The target is a DUF1579 domain-containing protein from an unclassified Sphingomonas.

Target sequence: MKPLLGRWEAEAVGPDGASTMQCTREFKPVLNGSYIQLSAVWVIGPNRQYEELALFGKGESGLIFHSYTSDGKRSNGVAASALDVDPHAIAFEADMPAGRARMVYWPAGDGAFFFAVESKTKKGWNRFMQHRYTPLPG

Starting nanobody, numbered sequentially along the chain: QVQLVESGGGLVRPGGSLRLSCAASGSDFIINLMGWYRQAPGKQRELVARITSGGTPDYADSVKGRFTISRDNAKNAVYLQMNSLKPEDTAVYYCNAVEWRGTLDQYWGQGTQVTVSS

Computed backbone of the complex, before any changes:
Amino acid sequence: MKPLLGRWEAEAVGPDGASTMQCTREFKPVLNGSYIQLSAVWVIGPNRQYEELALFGKGESGLIFHSYTSDGKRSNGVAASALDVDPHAIAFEADMPAGRARMVYWPAGDGAFFFAVESKTKKGWNRFMQHRYTPLPG
Amino acid sequence: QVQLVESGGGLVRPGGSLRLSCAASGSDFIINLMGWYRQAPGKQRELVARITSGGTPDYADSVKGRFTISRDNAKNAVYLQMNSLKPEDTAVYYCNAVEWRGTLDQYWGQGTQVTVSS
Repeated sequence: MKPLLGRWEAEAVGPDGASTMQCTREFKPVLNGSYIQLSAVWVIGPNRQYEELALFGKGESGLIFHSYTSDGKRSNGVAASALDVDPHAIAFEADMPAGRARMVYWPAGDGAFFFAVESKTKKGWNRFMQHRYTPLPG
Repeated sequence: QVQLVESGGGLVRPGGSLRLSCAASGSDFIINLMGWYRQAPGKQRELVARITSGGTPDYADSVKGRFTISRDNAKNAVYLQMNSLKPEDTAVYYCNAVEWRGTLDQYWGQGTQVTVSS
């Protein structure tokens, strides 16, 4: 996960398909380096934001994560391969209410990375969102 | 909470056409994936068509070339144009929306009946 450390920003398409929504992701070592914390924020309006907090750490069979969102929901998942996306991809899989999901990070050039979410299908993976995150100072 | 409102179902003869509509309300987030599933009596619900916010469609093999999915992002609406309808297309059609918010959540409409019969 070293390439993901730091603060990052992206613009995403808002609920109407035309507006932009500002997104940030911060990955930092916590608890004496035993875990990596993700803090993700989506700005959904004036004085309105949606947040995710997650911890990534070693489980019994590799990296695992636990995630909590500001709407009171939780998820957990495991490290996975996404060589079909990029040889340097960092990926996780989780069972979620809408089905098996894959979250994939890979280099986008110029120190940026792509983040995509995909759903499991009979034929592989269907990517239904992709954001480009650029580094923030900090 | 996201709510989905469907319309456009009905009775049609084989070879006919129908257009289904579905509009979403109450979303604070991008509805990244919208689409249609159907369920005939005694069968499992199956994907018919779905479309991303960027306009990329995905169709079941059984409807390719006959059905066209489209969306209007400004209205958060999805449409299914159903041409060359066959008796095997008879089912309740459900609108579906999928939203990423740190979890992958989905929402369903109440369903609209489509009946293809002579």

All structures and binding effects described here were computed, and none was measured in an experiment.

## Position 32 in CDR1

The first swap, N32D, made the nanobody a poorer predicted binder. Its Asn32 had rested against the target's Phe128, and with aspartate there the model could not place the nanobody reliably. A charge beside an aromatic ring may have been costly, but without a dependable structure that is a guess. The starting sequence remained the working design.

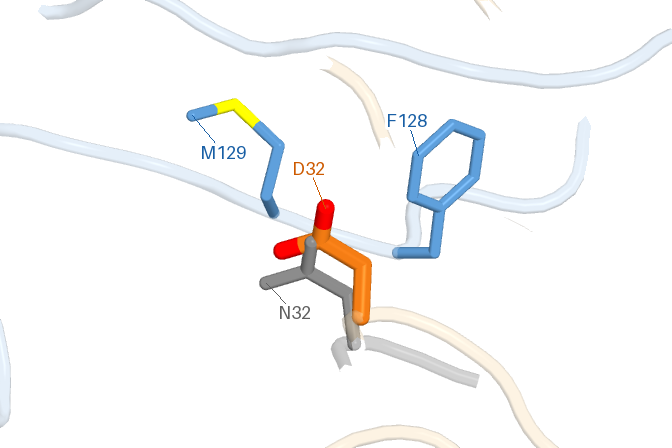
N32D near the target's Phe128 and Met129, with the old side chain in gray, the new one in orange and target residues in blue. Here and below, any dashes link polar atoms that lie close in one sampled model; a bond that most other predictions lack is treated as absent in the text.

## Position 105 in CDR3

With D105E, predicted affinity rose sharply. The binder's Asp105 had formed a salt bridge with the target's Lys73. Glutamate kept that bridge and also reached the target's Pro97, although the binder's Trp100 lost contact with target Phe128. The extra methylene probably let the acid pair with the lysine more comfortably while adding a little nonpolar contact. This variant became the working design.

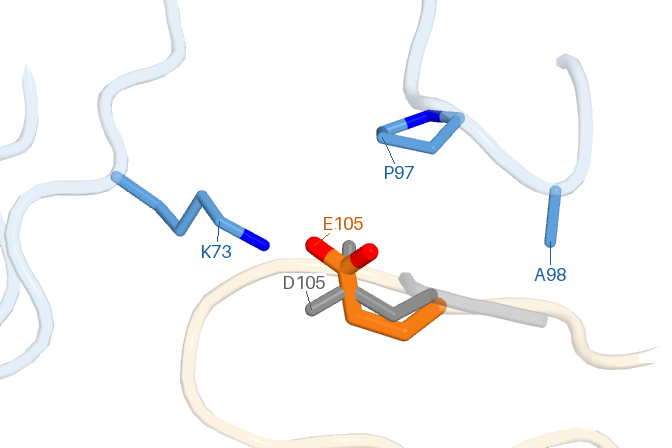
D105E with the target's Lys73, Pro97 and Ala98.

## Position 98 in CDR3

V98L was much less likely to bind, by the model. The binder's Val98 only grazed the target's Ala98, and leucine made similarly faint contact with Ala98 and Ser119. So small a change does not explain the loss. Valine's branched shape may help support the base of CDR3, and it stayed.

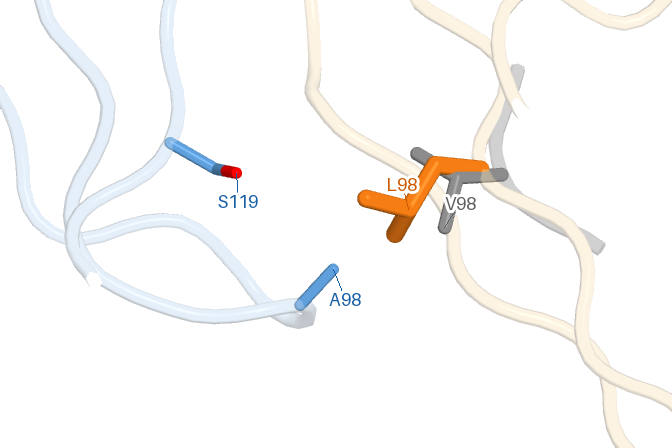
V98L beside the target's Ala98 and Ser119.

## Position 27 in CDR1

The S27I variant underperformed badly in silico and was dropped. The binder's Ser27 had brushed the target's Pro15, whereas isoleucine found no lasting partner. Over in CDR3, Trp100 left the target's Met96 and met its Trp42 and Phe115. The bulkier residue may have disturbed CDR1 and, through it, the wider fit.

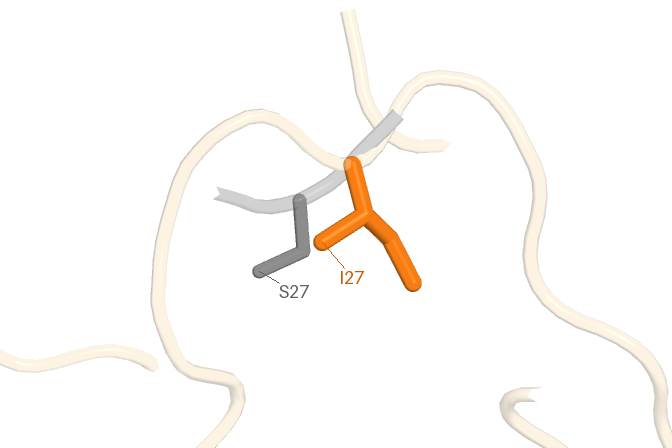
S27I, with no target residue close enough to be drawn.

## Positions 28, 29, 102 and 106

Predicted affinity fell steeply with D28A/F29D/G102S/Q106F, and the variant was discarded. The model gave no trustworthy arrangement for the complex, so only the old contacts offer clues.

The binder's Asp28 had lain against the target's Ile44 and formed a salt bridge with its Arg48. Phe29 had nestled among the target's Met21, Trp42, Ile44 and Tyr50, a largely hydrophobic patch that should suit aspartate poorly. In CDR3, Gly102 had skimmed several target residues, including Trp42 and Met96, while Gln106 touched target Ala98. No single swap can be blamed.

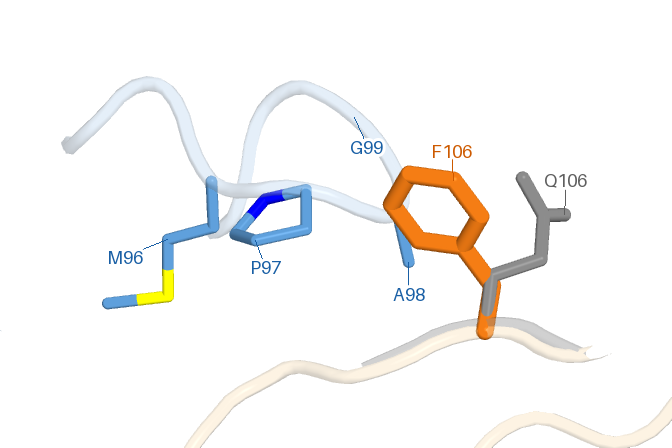
Q106F, with the variant laid onto the earlier design's pose, near the target's Met96, Pro97, Ala98 and Gly99.

## Position 28 in CDR1

D28Q produced a far poorer predicted binder. Glutamine preserved the contact with the target's Ile44 but lost the salt bridge to its Arg48. A neutral amide can form hydrogen bonds, yet it lacks a carboxylate's attraction to arginine, which suggests that the charge mattered here. The working design kept Asp28.

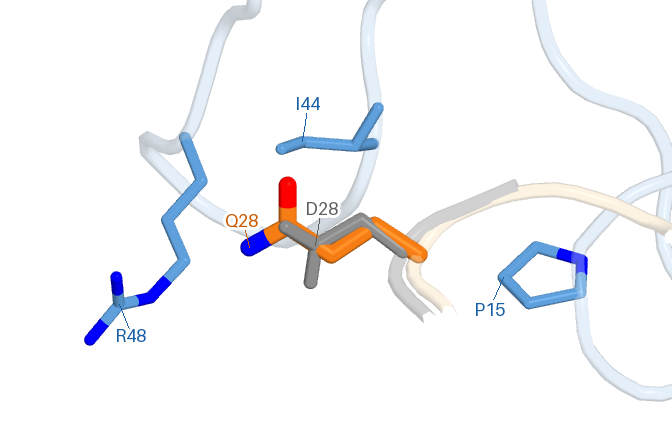
D28Q with the target's Pro15, Ile44 and Arg48.

## Position 100 in CDR3

W100Y outperformed the working design in silico and replaced it. The binder's tryptophan had sat against the target's Met96, Met103, Val117 and Met129. Tyrosine retained Val117 and Met129, gave up the other methionines and picked up Phe115. The smaller ring may have settled more easily into this hydrophobic site, though the contacts alone do not show why it was preferred.

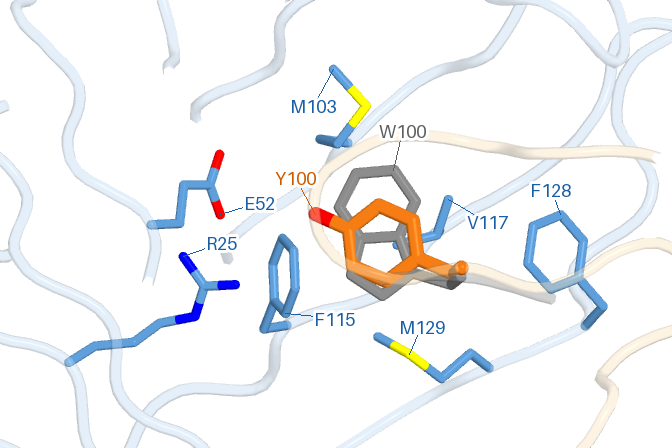
W100Y among the target's Arg25, Glu52, Met103, Phe115, Val117, Phe128 and Met129.

## Glycine at position 100

Y100G sent predicted affinity sharply down. Where tyrosine had met the target's Phe115, Val117 and Met129, glycine only skimmed Phe128 and Met129, and the whole nanobody shifted.

The binder's Leu33 left target Phe128, and its Asn76 and Arg101 lost hydrogen bonds to target Pro15 and Tyr50, respectively. Its Leu104 and Glu105 gained contacts with target Ala101 and Lys73, but Glu105 also came near the like-charged target Asp71. An aromatic ring at position 100 appeared to anchor the pose, and Tyr100 was retained.

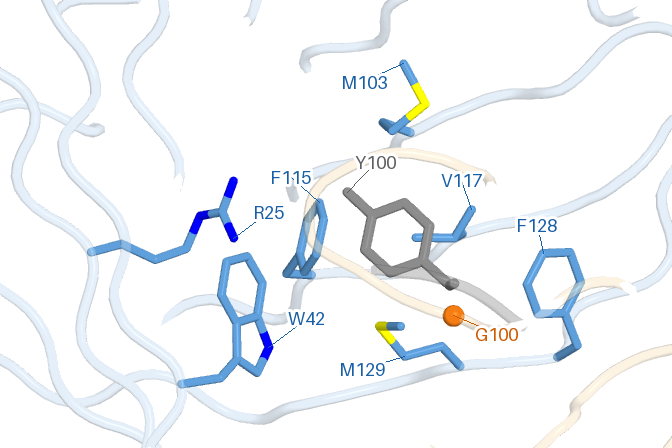
Y100G among the target's Arg25, Trp42, Met103, Phe115, Val117, Phe128 and Met129.

## Position 57 in CDR2

P57T left predicted affinity essentially unchanged. Neither proline nor threonine engaged the target consistently, which probably explains why this binder position tolerated such different chemistry. The swap was not carried forward.

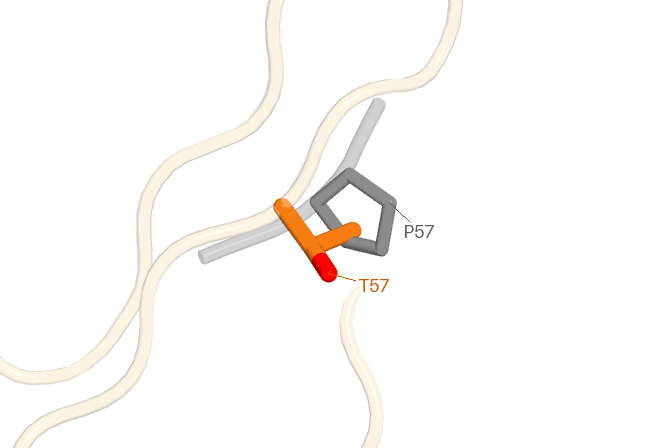
P57T, with no target residue near enough to be shown.

## Position 30 in CDR1

By the model, I30Y was less likely to bind. The binder's Ile30 had leaned on the target's Val13, and tyrosine kept that contact while extending to Gly14 and Gly17. Touching more of the target did not help, perhaps because this glycine-rich loop offers little pocket for a large ring with a polar tip. Isoleucine stayed.

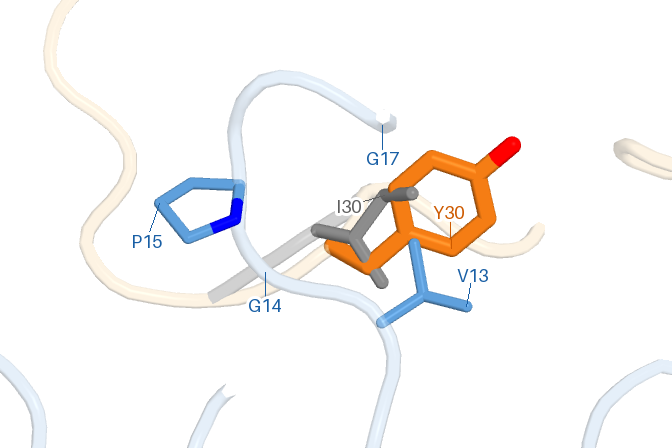
I30Y beside the target's Val13, Gly14, Pro15 and Gly17.

## Isoleucine at position 28

D28I was a poorer predicted binder and was set aside. Isoleucine touched the target's Ile44 and Tyr50, but the salt bridge with its Arg48 vanished, and the neighboring binder residue Phe29 lost contact with Ile44. As with glutamine, removing the acid carried a cost, and added hydrophobic contact apparently could not cover it.

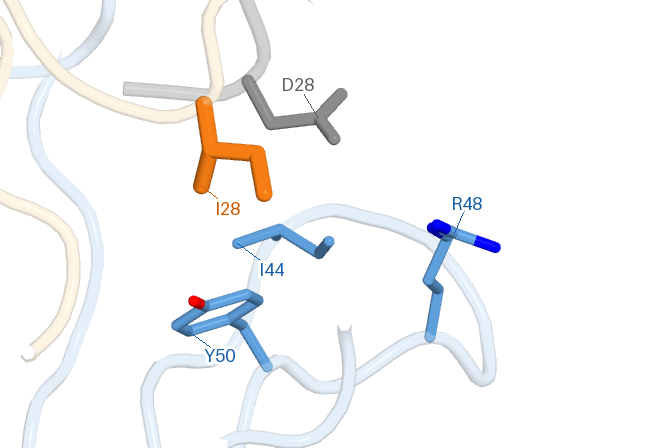
D28I with the target's Ile44, Arg48 and Tyr50.

## Positions 100, 101, 104 and 106

The combination Y100W/R101M/L104I/Q106N underperformed by a wide margin in silico, leaving the working design as it was. Where this variant would sit on the target remained uncertain.

Besides replacing Tyr100, it removed the binder's Arg101, which had lain along target Tyr50, hydrogen-bonded to it through the backbone and formed a salt bridge with target Asp71. Leu104 had contacted the target's Met96, Ala98 and Phe128, with a backbone hydrogen bond to Ala98. Gln106 had touched that same alanine and bonded to the backbone of target Pro97. Altering so much of CDR3 may have spoiled its fit, but the individual effects cannot be separated.

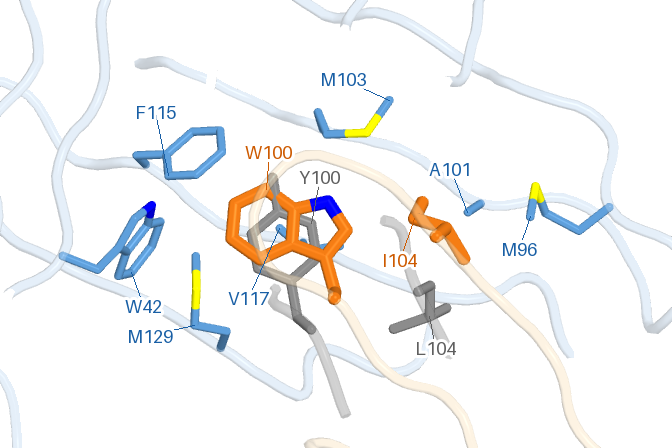
Y100W and L104I with the target's Trp42, Met96, Ala101, Met103, Phe115, Val117 and Met129.

## Positions 32, 33, 99 and 104

Predicted affinity rose with N32D/L33Q/E99L/L104Y, which became the working design. In CDR1, Asp32 kept the contact with the target's Phe128 and added its Met129. Gln33 also stayed against Phe128 while making a hydrogen bond to target Asn126 that leucine's side chain could not offer.

In CDR3, Leu99 grazed Phe128, where glutamate had had no regular partner. Tyr104 gave up leucine's backbone hydrogen bond but spread beyond the target's Met96, Ala98 and Phe128 to its Gly99, Ala101 and Ser119. Elsewhere, the binder's Arg50, Val98 and Tyr100 gained contacts with target Asn126, Phe128 and Met103, respectively. Losses included the binder's Asn76 hydrogen bond and Arg101 salt bridge.

Broader coverage around Phe128 plausibly outweighed those losses, though no one swap can take the credit. N32D had been unfavorable alone, so either its surroundings now suited it or the other swaps compensated.

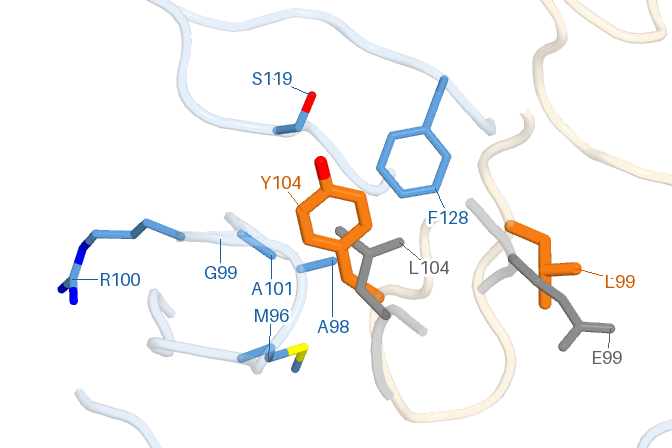
L104Y and E99L with the target's Met96, Ala98, Gly99, Arg100, Ala101, Ser119 and Phe128.

## Positions 32, 33, 99 and 100

D32N/Q33E/L99E/Y100W was about as likely to bind as the working design, by the model, and was not adopted. The binder's Asn32, Glu33 and Glu99 reproduced their predecessors' contacts, including the hydrogen bond to target Asn126. Trp100 traded the target's Phe128 for its Met96.

The binder's Asn76 hydrogen bond and Arg101 salt bridge returned, and like-charge encounters with the target's Lys73 and Asp71 disappeared. Gains and losses may have canceled. Both designs shared Tyr104 and a polar residue at position 33, hinting at their value without proving it.

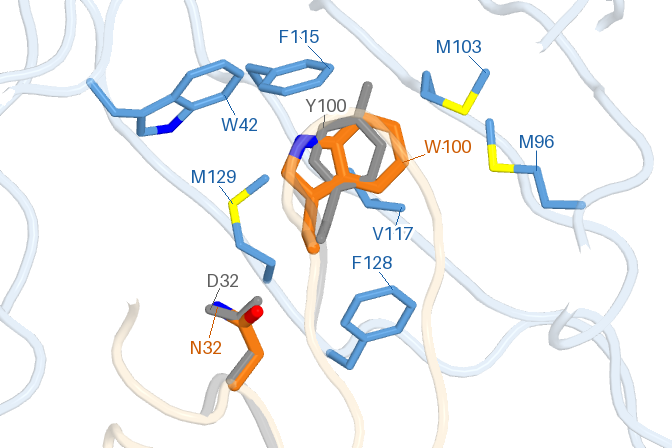
Y100W and D32N with the target's Trp42, Met96, Met103, Phe115, Val117, Phe128 and Met129.

## Position 103 in CDR3

T103I made little difference to predicted affinity. The binder's threonine had lightly touched the target's Lys73, Arg74, Ser75 and Met96, while isoleucine settled against Lys73 and Pro97. The binder's Thr52 and Gln106 also gained contacts, with target Phe128 and Ala98. This partly polar surface seemed to accept either side chain, and Thr103 stayed.

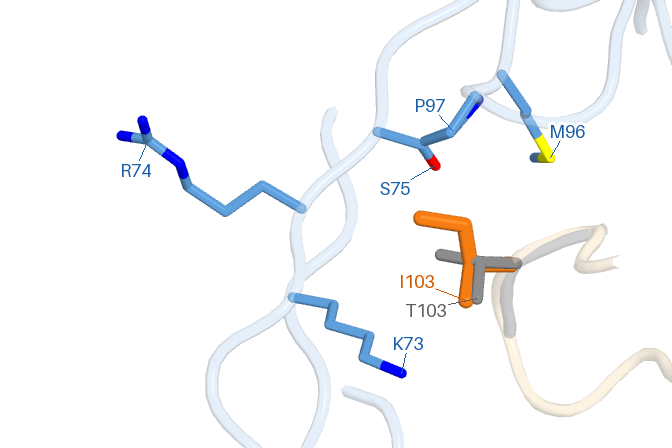
T103I near the target's Lys73, Arg74, Ser75, Met96 and Pro97.

## Position 53 in CDR2

S53V yielded a better predicted binder and was kept. The binder's serine had made no sustained contact, but valine reached the target's Val13, which Ile30 in CDR1 also touched. A compact hydrophobic side chain probably helped by covering more of this nonpolar spot.

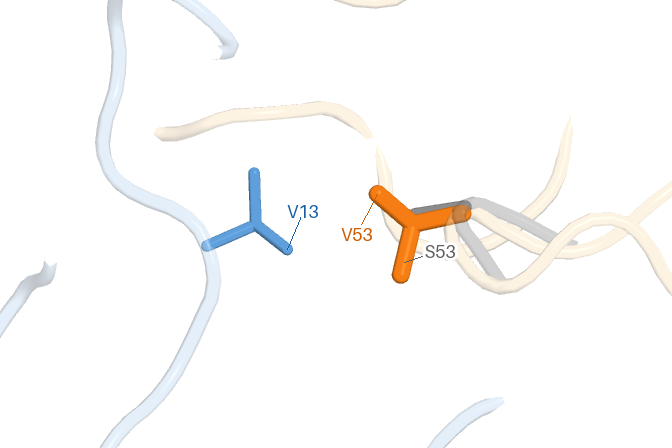
S53V beside the target's Val13.

## What the target wants

The best design overall carried N32D/L33Q/S53V/E99L/W100Y/L104Y/D105E. It was a far better predicted binder than the starting nanobody, and its interface was modelled with confidence.

Final sequence: QVQLVESGGGLVRPGGSLRLSCAASGSDFIIDQMGWYRQAPGKQRELVARITVGGTPDYADSVKGRFTISRDNAKNAVYLQMNSLKPEDTAVYYCNAVLYRGTYEQYWGQGTQVTVSS

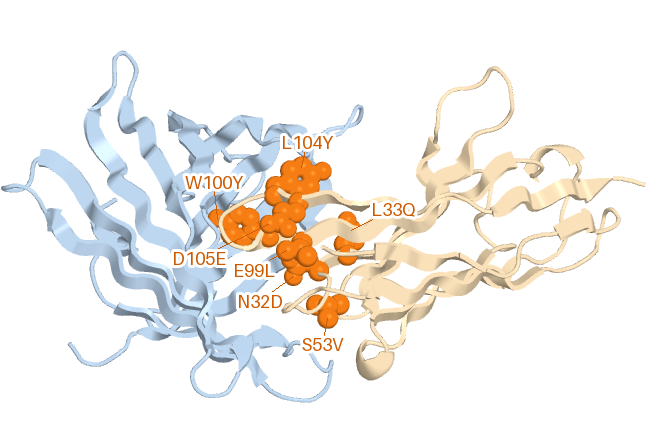
The whole final complex, with the target in pale blue, the binder in pale orange and side chains that differ from the start as orange spheres.

The predictions favor a hydrophobic center built around an aromatic residue at binder position 100, facing the target's Met103, Phe115, Val117, Phe128 and Met129. Tyrosine beat tryptophan in the direct comparison. The binder's Tyr104 covered the adjoining surface from target Met96 to Phe128, and its Gln33 hydrogen-bonded to target Asn126, although both arrived in a group of swaps.

Around that center, the model favors acids opposite the target's basic residues: Asp28 for Arg48, and glutamate over aspartate at position 105 for Lys73. It also favors aliphatic side chains, Ile30 and Val53, against the target's Val13. The binder's Phe29 and Arg101, both against target Tyr50, look worth preserving, though neither was changed alone.

Binder positions 57 and 103 tolerated the swaps tried. The predictions argue against neutralizing Asp28, stripping the ring from position 100, or adding bulk with isoleucine at 27, tyrosine at 30 or leucine at 98.